The surface that the binder covers on this DUF4313 domain-containing protein from Oscillibacter has two main parts. One is a helical face rich in alanine and leucine, with an arginine along its side. The other is a neighbouring patch of strands and loops that offers backbone groups, asparagines and acidic side chains.

Target sequence: MKKQWTNFPGLHDEHIVSLHKEAYLNNQRLAVEVVAHEGGAEVPYALVTRNFSDEPISGPACSFFDSNNYGYILEWMLREGICTLTGNFVASGYCVYPEVEFDLALLQEGDAGSRAAPALAVLAGQDMLPPG

The binder is a helical minibinder of 82 residues, with this starting sequence: MSLIEEFMEELKKLSPEDRKALRKELRKEEAKTFDDPSVEEFFDVLNPGPFDYEKAIKAIEGFTLSELVRLIVVVAEYLKKN

Co-folded model of the target and the binder:
Amino acid sequence: MKKQWTNFPGLHDEHIVSLHKEAYLNNQRLAVEVVAHEGGAEVPYALVTRNFSDEPISGPACSFFDSNNYGYILEWMLREGICTLTGNFVASGYCVYPEVEFDLALLQEGDAGSRAAPALAVLAGQDMLPPG
Amino acid sequence: MSLIEEFMEELKKLSPEDRKALRKELRKEEAKTFDDPSVEEFFDVLNPGPFDYEKAIKAIEGFTLSELVRLIVVVAEYLKKN
Repeated sequence: MKKQWTNFPGLHDEHIVSLHKEAYLNNQRLAVEVVAHEGGAEVPYALVTRNFSDEPISGPACSFFDSNNYGYILEWMLREGICTLTGNFVASGYCVYPEVEFDLALLQEGDAGSRAAPALAVLAGQDMLPPG
Repeated sequence: MSLIEEFMEELKKLSPEDRKALRKELRKEEAKTFDDPSVEEFFDVLNPGPFDYEKAIKAIEGFTLSELVRLIVVVAEYLKKN
């Protein structure tokens, strides 16, 4: 099943990107992040969702899209079939943020959890022995 | 204890000088989201003055896990270097 794209219209031509599903910490709503592959490393490029916590959401695969910053990404995702418009939206400031439903089969699990414990250990001053 | 609580325990240990320096370092980081109010609220927590634990938690709770982990890494790398 395709989970990487070479035609992303983002920062650099022909970057390999993947889409990572994550969650907002305060309400566990779906967050989606575009992750670029640079030299064998995964580099976060764009968090394309917004968490309007006071607004209802249609379901667990849905989220509001940050079309104010990433409208060109929304257009690409719609064209690729990565998401579809639900018909709902939030107006905030001078912007309209459409709700989309993501095809969860096209999203990968984020790896942020695997990076959290080592980073927290370093922050807490555990810089002595290797694991084990 | 949750990841947020563990991070908050380390943040509250920072002196006002550390918070000022950390804010400067975080300002150098390229922002991925221009309209994320939780990020702006977090930068306010690093301003001079008493540490506002409640405001910091509220801001961080608006992050994704990836955003929180990225923040932890930046803070850890800063403290390791300084």

All structures and outcomes here are computed predictions, and none has been checked by experiment.

At the start, binder helices 1 and 5 lie against the target's helical face, from A112 to L123, while binder residues 61 and 63 form backbone hydrogen bonds with target N26 and L25. Each candidate adds mutations to the best design so far and is compared with it, and only an improvement is carried forward. Residues belong to the binder unless identified as the target's.

The first candidate is E6N + E10Q + F63P, and predicted affinity is far lower. Originally, E6 and E10 rest on target L120 and L123, and the backbone of F63 bonds to target L25. The mutated binder cannot be placed reliably, so there are no new contacts to inspect. Proline lacks an amide hydrogen and restricts the backbone, which makes it a plausible suspect.

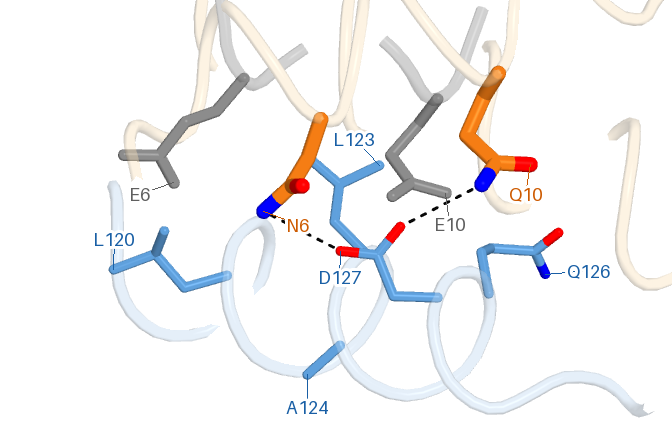
E10Q and E6N near target L120, L123 and D127, with old side chains gray, new ones orange and target residues blue. Only one of the repeated predictions is pictured each time, with dashes for its possible hydrogen bonds; the discussion ignores those that don't recur across predictions.

With F7Y + E10I + D35N + L65N, the modelled interface deteriorates sharply, and again no dependable placement emerges. In the starting design, F7 and E10 touch target L123, and L65 lies against target L25 and A112. A polar asparagine probably suits that nonpolar site poorly, although the other mutations may share the blame.

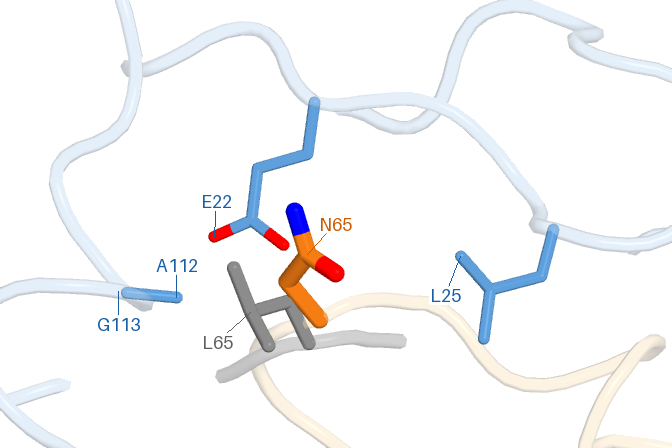
L65N among target E22, L25, A112 and G113.

F34Y + V73E makes the modelled interaction stronger. In a binder loop, F34 has no lasting contact, whereas Y34 rests on target A46. On helix 5, a valine that only grazes target A119 becomes a glutamate that forms a salt bridge with target R115. Either new contact could account for the gain, and both mutations are carried forward.

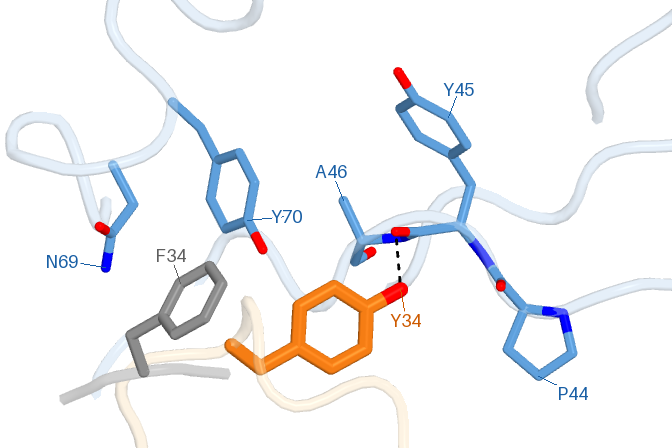
F34Y near target P44, Y45, A46 and Y70.

Next comes E61M + F63L, for which predicted affinity is higher. Both positions keep their backbone hydrogen bonds, but M61, on helix 4, also lays its side chain against target L25 and N26. Covering a leucine with a flexible, nonpolar methionine is a likely benefit. Elsewhere, Y34 reaches target P44, while I72 loses target L120. Both mutations join the best design so far.

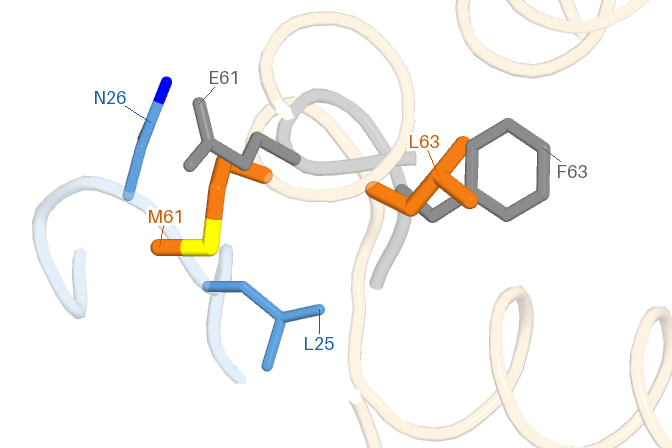
E61M and F63L beside target L25 and N26.

For F7Y + L63T + S66D + E67Q, the modelled interaction gets much weaker. Y7 meets target L123 more fully and T63 keeps the backbone bond. On helix 5, however, the neutral S66 beside target E22 becomes an aspartate close to target E22, E33 and D111. Repulsion from these acids may outweigh its new salt bridge with target R115, so a charge has to be judged against all of its neighbours.

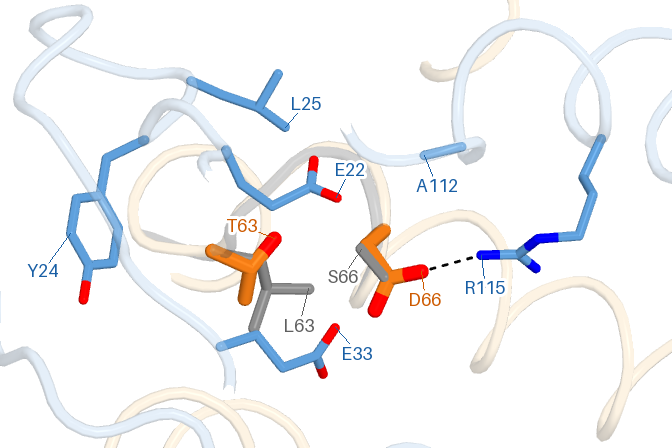
S66D and L63T with target E22, L25, E33 and R115.

E10K + D35K + D36I + G62L leaves predicted affinity about the same. K10 removes a like-charge pairing with target D127 and hydrogen bonds to the backbone of target L123, while the backbone of L62 bonds to target N51. Meanwhile L65 loses its backbone bond with target A23, and L68 leaves target L25. Gains and losses appear to cancel, and the mutations are not kept.

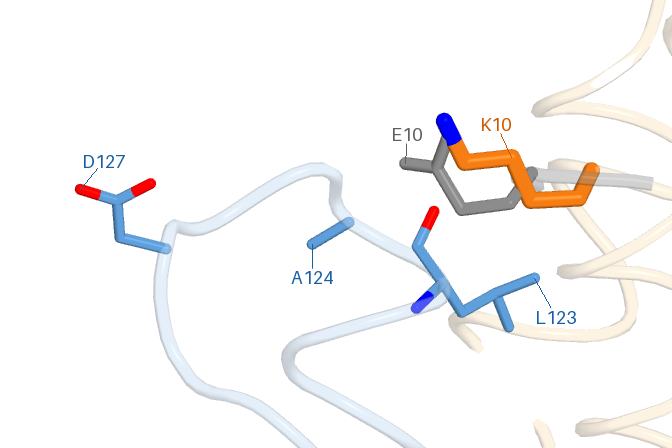
E10K near target L123, A124 and D127.

With E6F + L63I, the modelled interface deteriorates. On helix 1, E6 touches only target L120, whereas F6 also covers target L123 and A124. I63 retains the backbone bond, and Y34 loses target P44. The contacts do not readily explain the decline, though a beta-branched isoleucine might fit the binder's loop less well than leucine.

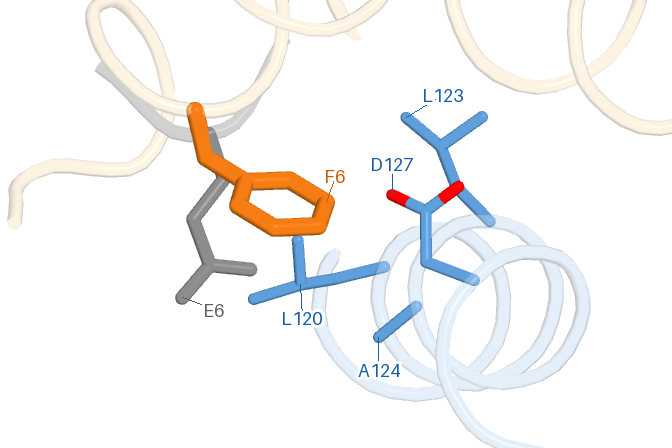
E6F alongside target L120, L123 and A124.

The candidate G62H + S66D + V69I + K80V has lower predicted affinity. H62 adds hydrogen bonds to target N26 and S53, and the larger I69 reaches target A112. Against this, V80 gives up a backbone hydrogen bond to target Q126, and D66 again sits among the target's acids. The repeat strengthens the case against aspartate at 66 without isolating its effect.

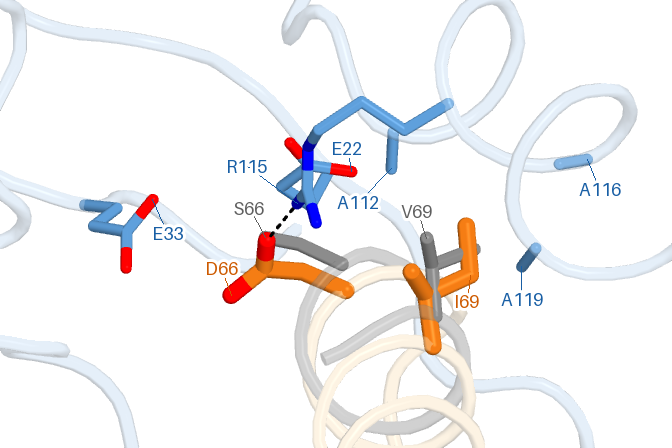
S66D and V69I with target E22, E33, A112 and R115.

After E10Y + E67L + R70N + K80Q, the modelled interaction is essentially unchanged. L67 settles on target L47, which the glutamate only brushes, but Y10 keeps little contact with target L123 and Q80 loses the bond to target Q126. N70 trades a salt bridge with target E33 for a hydrogen bond to target R115. That bridge may be worth little overall, since R70 also brings its positive charge close to target R115.

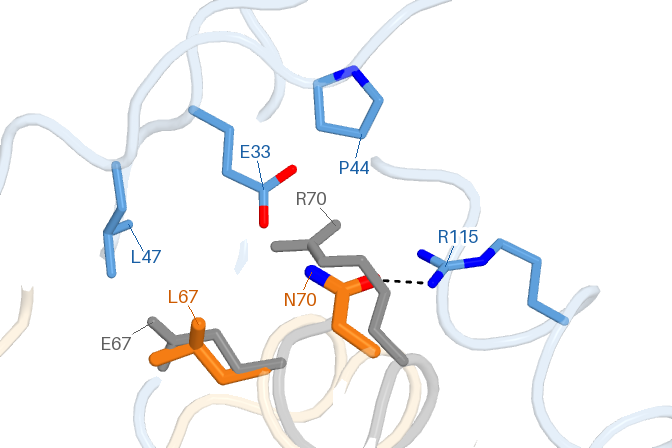
R70N and E67L near target E33, P44, L47 and R115.

T33L + D36F + I72Q weakens the modelled interaction. T33, on helix 2, touches target P44, and I72, on helix 5, lies against target A119 and L123, but none of the replacements holds a contact. The binder shifts, and L3, E6 and E10 lose contacts with the target's helical face. A polar glutamine may be unable to hold helix 5 on this nonpolar surface.

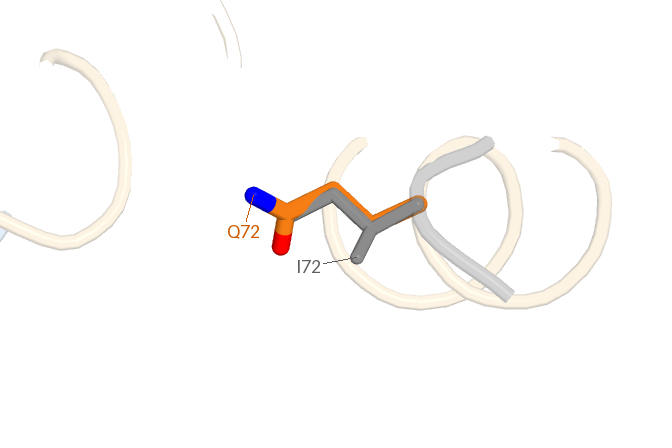
I72Q, with the old binder superimposed on the new pose.

For L63K + S66I + V75W, predicted affinity is lower. Locally, the changes look harmless: K63 keeps the backbone bond, I66 adds target A112, and W75 makes fuller contact with target L123. Farther away, Y34 loses its hydrogen bond to target E33 and its contacts with target P44 and Y45. Extra bulk on helix 5 may disturb how the rest of the binder sits.

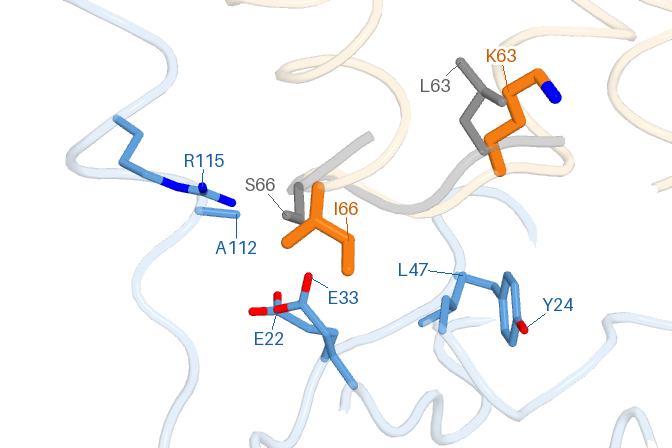
S66I and L63K with target E22, Y24 and A112.

With E29R + E30M + V75T, the modelled interface improves. T75, similar in size to valine, now rests on target L123 instead of skimming it. Positions 29 and 30 on helix 2 hold no contact before or after, yet their neighbours rearrange. The backbone of K32 bonds to target Y70, and T33 meets target Y45 and pairs its backbone with that of target L47, while Y34 withdraws from target P44, Y45 and A46. The benefit may therefore be partly indirect. All three mutations are carried forward.

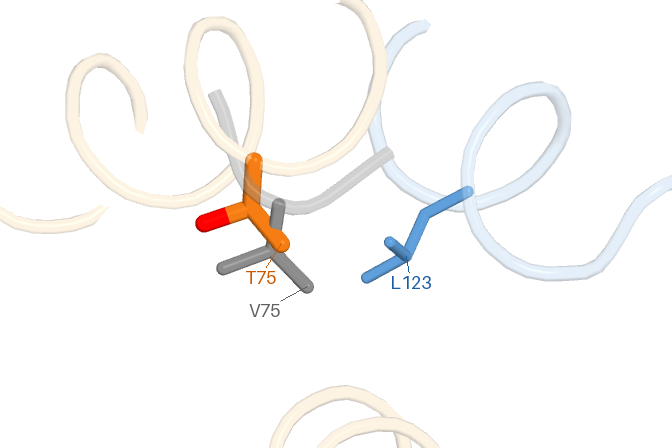
V75T beside target L123.

T64S + R70M makes little difference to predicted affinity. In the loop before helix 5, T64 touches target E22, A23, Y24 and L47, and the smaller serine keeps only target Y24. In apparent compensation, L65 and L68 reach target L25. R70 has no lasting contact by this stage and M70 merely grazes target P44, suggesting that position 70 matters little.

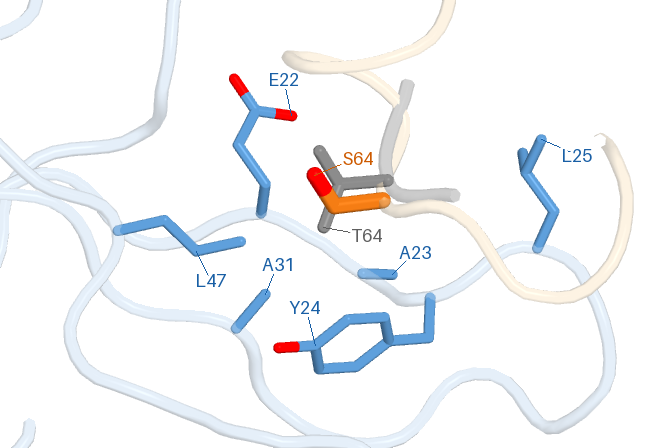
T64S among target E22, A23, Y24 and L47.

The candidate M8L + I60V + M61E + L65K gives a weaker modelled interaction. Positions 8 and 60 have little or no contact either way. Returning 61 to glutamate preserves its backbone pairing but removes the packing against target L25 and N26. K65 gains a backbone bond with target A23, yet moves from target A112 to G113. Both mutations put charges where nonpolar side chains had been packing, which is the likely cost.

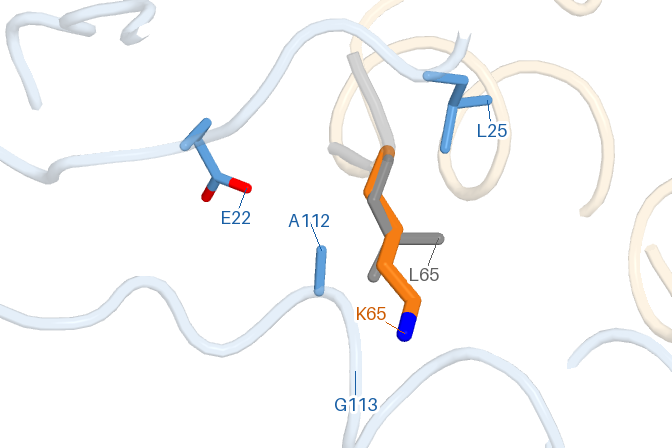
L65K with target E22, L25, A112 and G113.

D36W + L63M lowers predicted affinity. D36 lightly touches target Y24 and L47, while the tryptophan finds no stable partner, and M63 keeps the usual backbone bond. K32 loses its bond to target Y70, but I72 gains target L123, so the contacts offer no clear explanation.

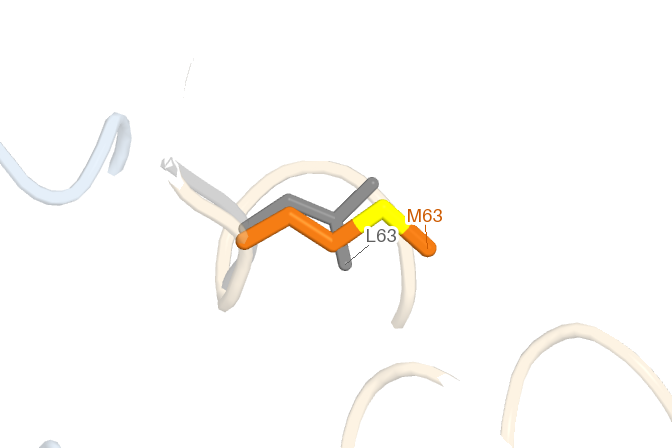
L63M in the binder.

With K28E + D35N + G62Q + T64S, the modelled interaction gets stronger. D35 lies near the like charge of target D66, whereas neutral N35 stays against target N69 and hydrogen bonds to target Y70. At the end of helix 4, Q62 replaces a glycine that makes little contact, bonding to target S53 and, through its backbone, to target N51. T33 also gains contacts with target P44 and A46. E28 has no steady partner and S64 again keeps only target Y24, so N35 and Q62 are the likelier contributors. All four mutations enter the best design so far.

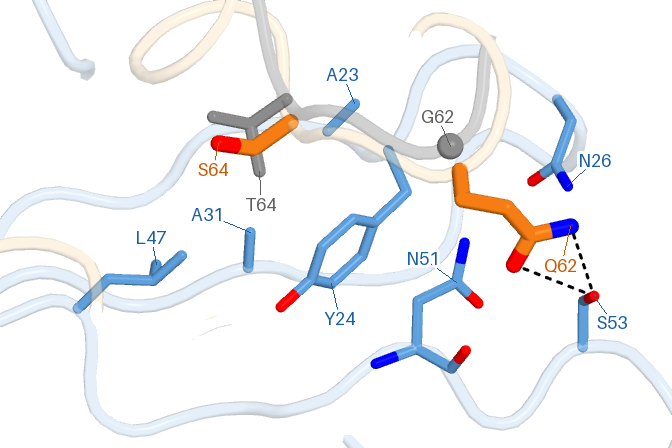
T64S and G62Q near target Y24, N26, N51 and S53.

On introducing T33M + N35S + A76L, the modelled interface deteriorates. Methionine lacks the hydroxyl with which T33 bonds to the backbone of target P44, and the shorter S35 no longer bonds to target Y70. L76 touches target V122 and L123 just as alanine does, while several helix 1 contacts rearrange. The lost hydrogen bonds are a reasonable explanation.

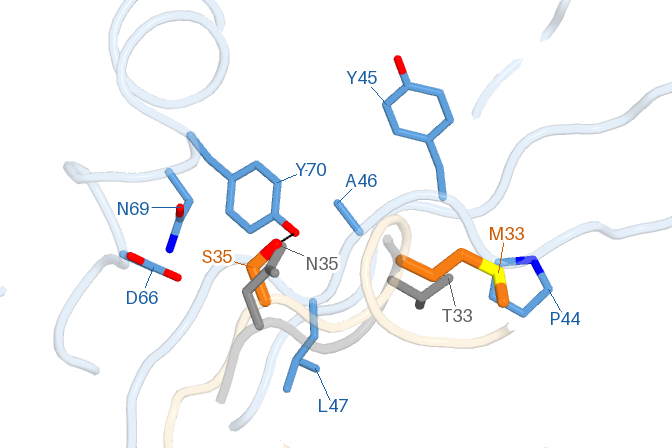
T33M and N35S with target P44, L47, N69 and Y70.

For F7T + Q62E + I72F, predicted affinity is much lower. The small T7 nearly loses target L123, and F72 moves onto that leucine, abandoning the contacts of I72 with target A119 and L120. L3 also loses target A116. E62 makes additional hydrogen bonds, to target N26 and N51, but these apparently cannot offset poorer packing on the helical face.

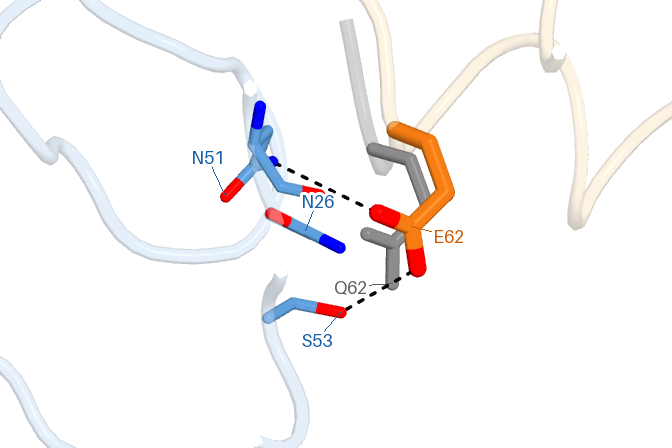
Q62E beside target N26, N51 and S53.

L3V + L68F leaves the modelled interface about as good as before. The shorter V3 keeps target L120 but no longer reaches target A116, and F68 rests on target L25 as the leucine does. Both sites seem to tolerate these nonpolar exchanges, which are not carried forward.

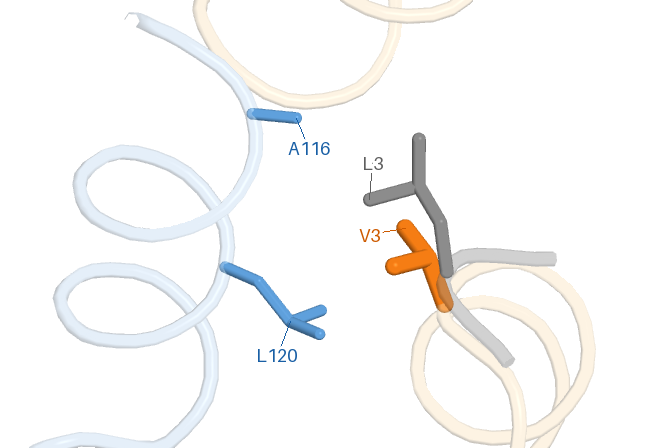
L3V near target A116 and L120.

The best design overall carries K28E + E29R + E30M + F34Y + D35N + E61M + G62Q + F63L + T64S + V73E + V75T, and its predicted affinity is far higher than that of the starting design. Its interface is modelled with confidence.

Final sequence: MSLIEEFMEELKKLSPEDRKALRKELRERMAKTYNDPSVEEFFDVLNPGPFDYEKAIKAIMQLSLSELVRLIEVTAEYLKKN

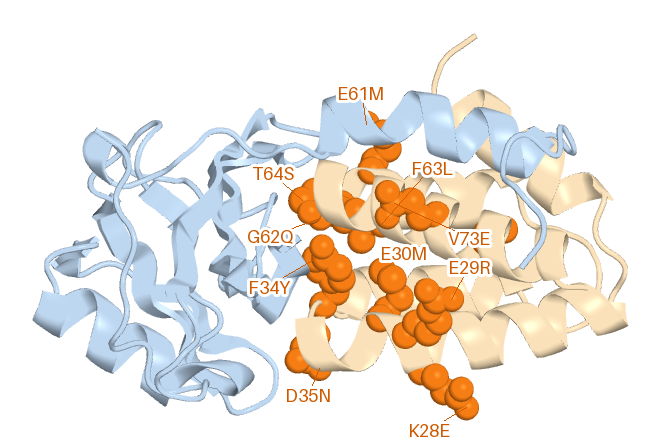
The final complex, with the target pale blue, the binder pale orange and side chains that differ from the start as orange spheres.

On the target's helical face, the predictions favor mostly nonpolar side chains of fitting size: L3 and F7 from helix 1, and L65, V69, I72 and A76 from helix 5, with a small threonine at 75. A glutamate at 73 complements target R115. Around target L25, they favor nonpolar cover from M61, L65 and L68, together with backbone hydrogen bonds from positions 61, 63 and 65. Leucine is the safest choice at 63, since every candidate that replaces it fares worse, even with the backbone bond intact.

Along the remaining strands and loops, the predictions favor neutral hydrogen-bonding side chains: T33 for the backbone of target P44, Y34 for target E33, N35 for target Y70 and Q62 for target S53. They disfavor candidates with an acid at 66, proline at 63, a polar or charged residue at 65, or replacements for F7 and I72. Because the mutations always come in groups, these preferences for individual positions are inferences. Across the candidates, the predictions favor new contacts that leave both parts of the target surface well engaged over bulk that gains a contact in one place at the expense of another.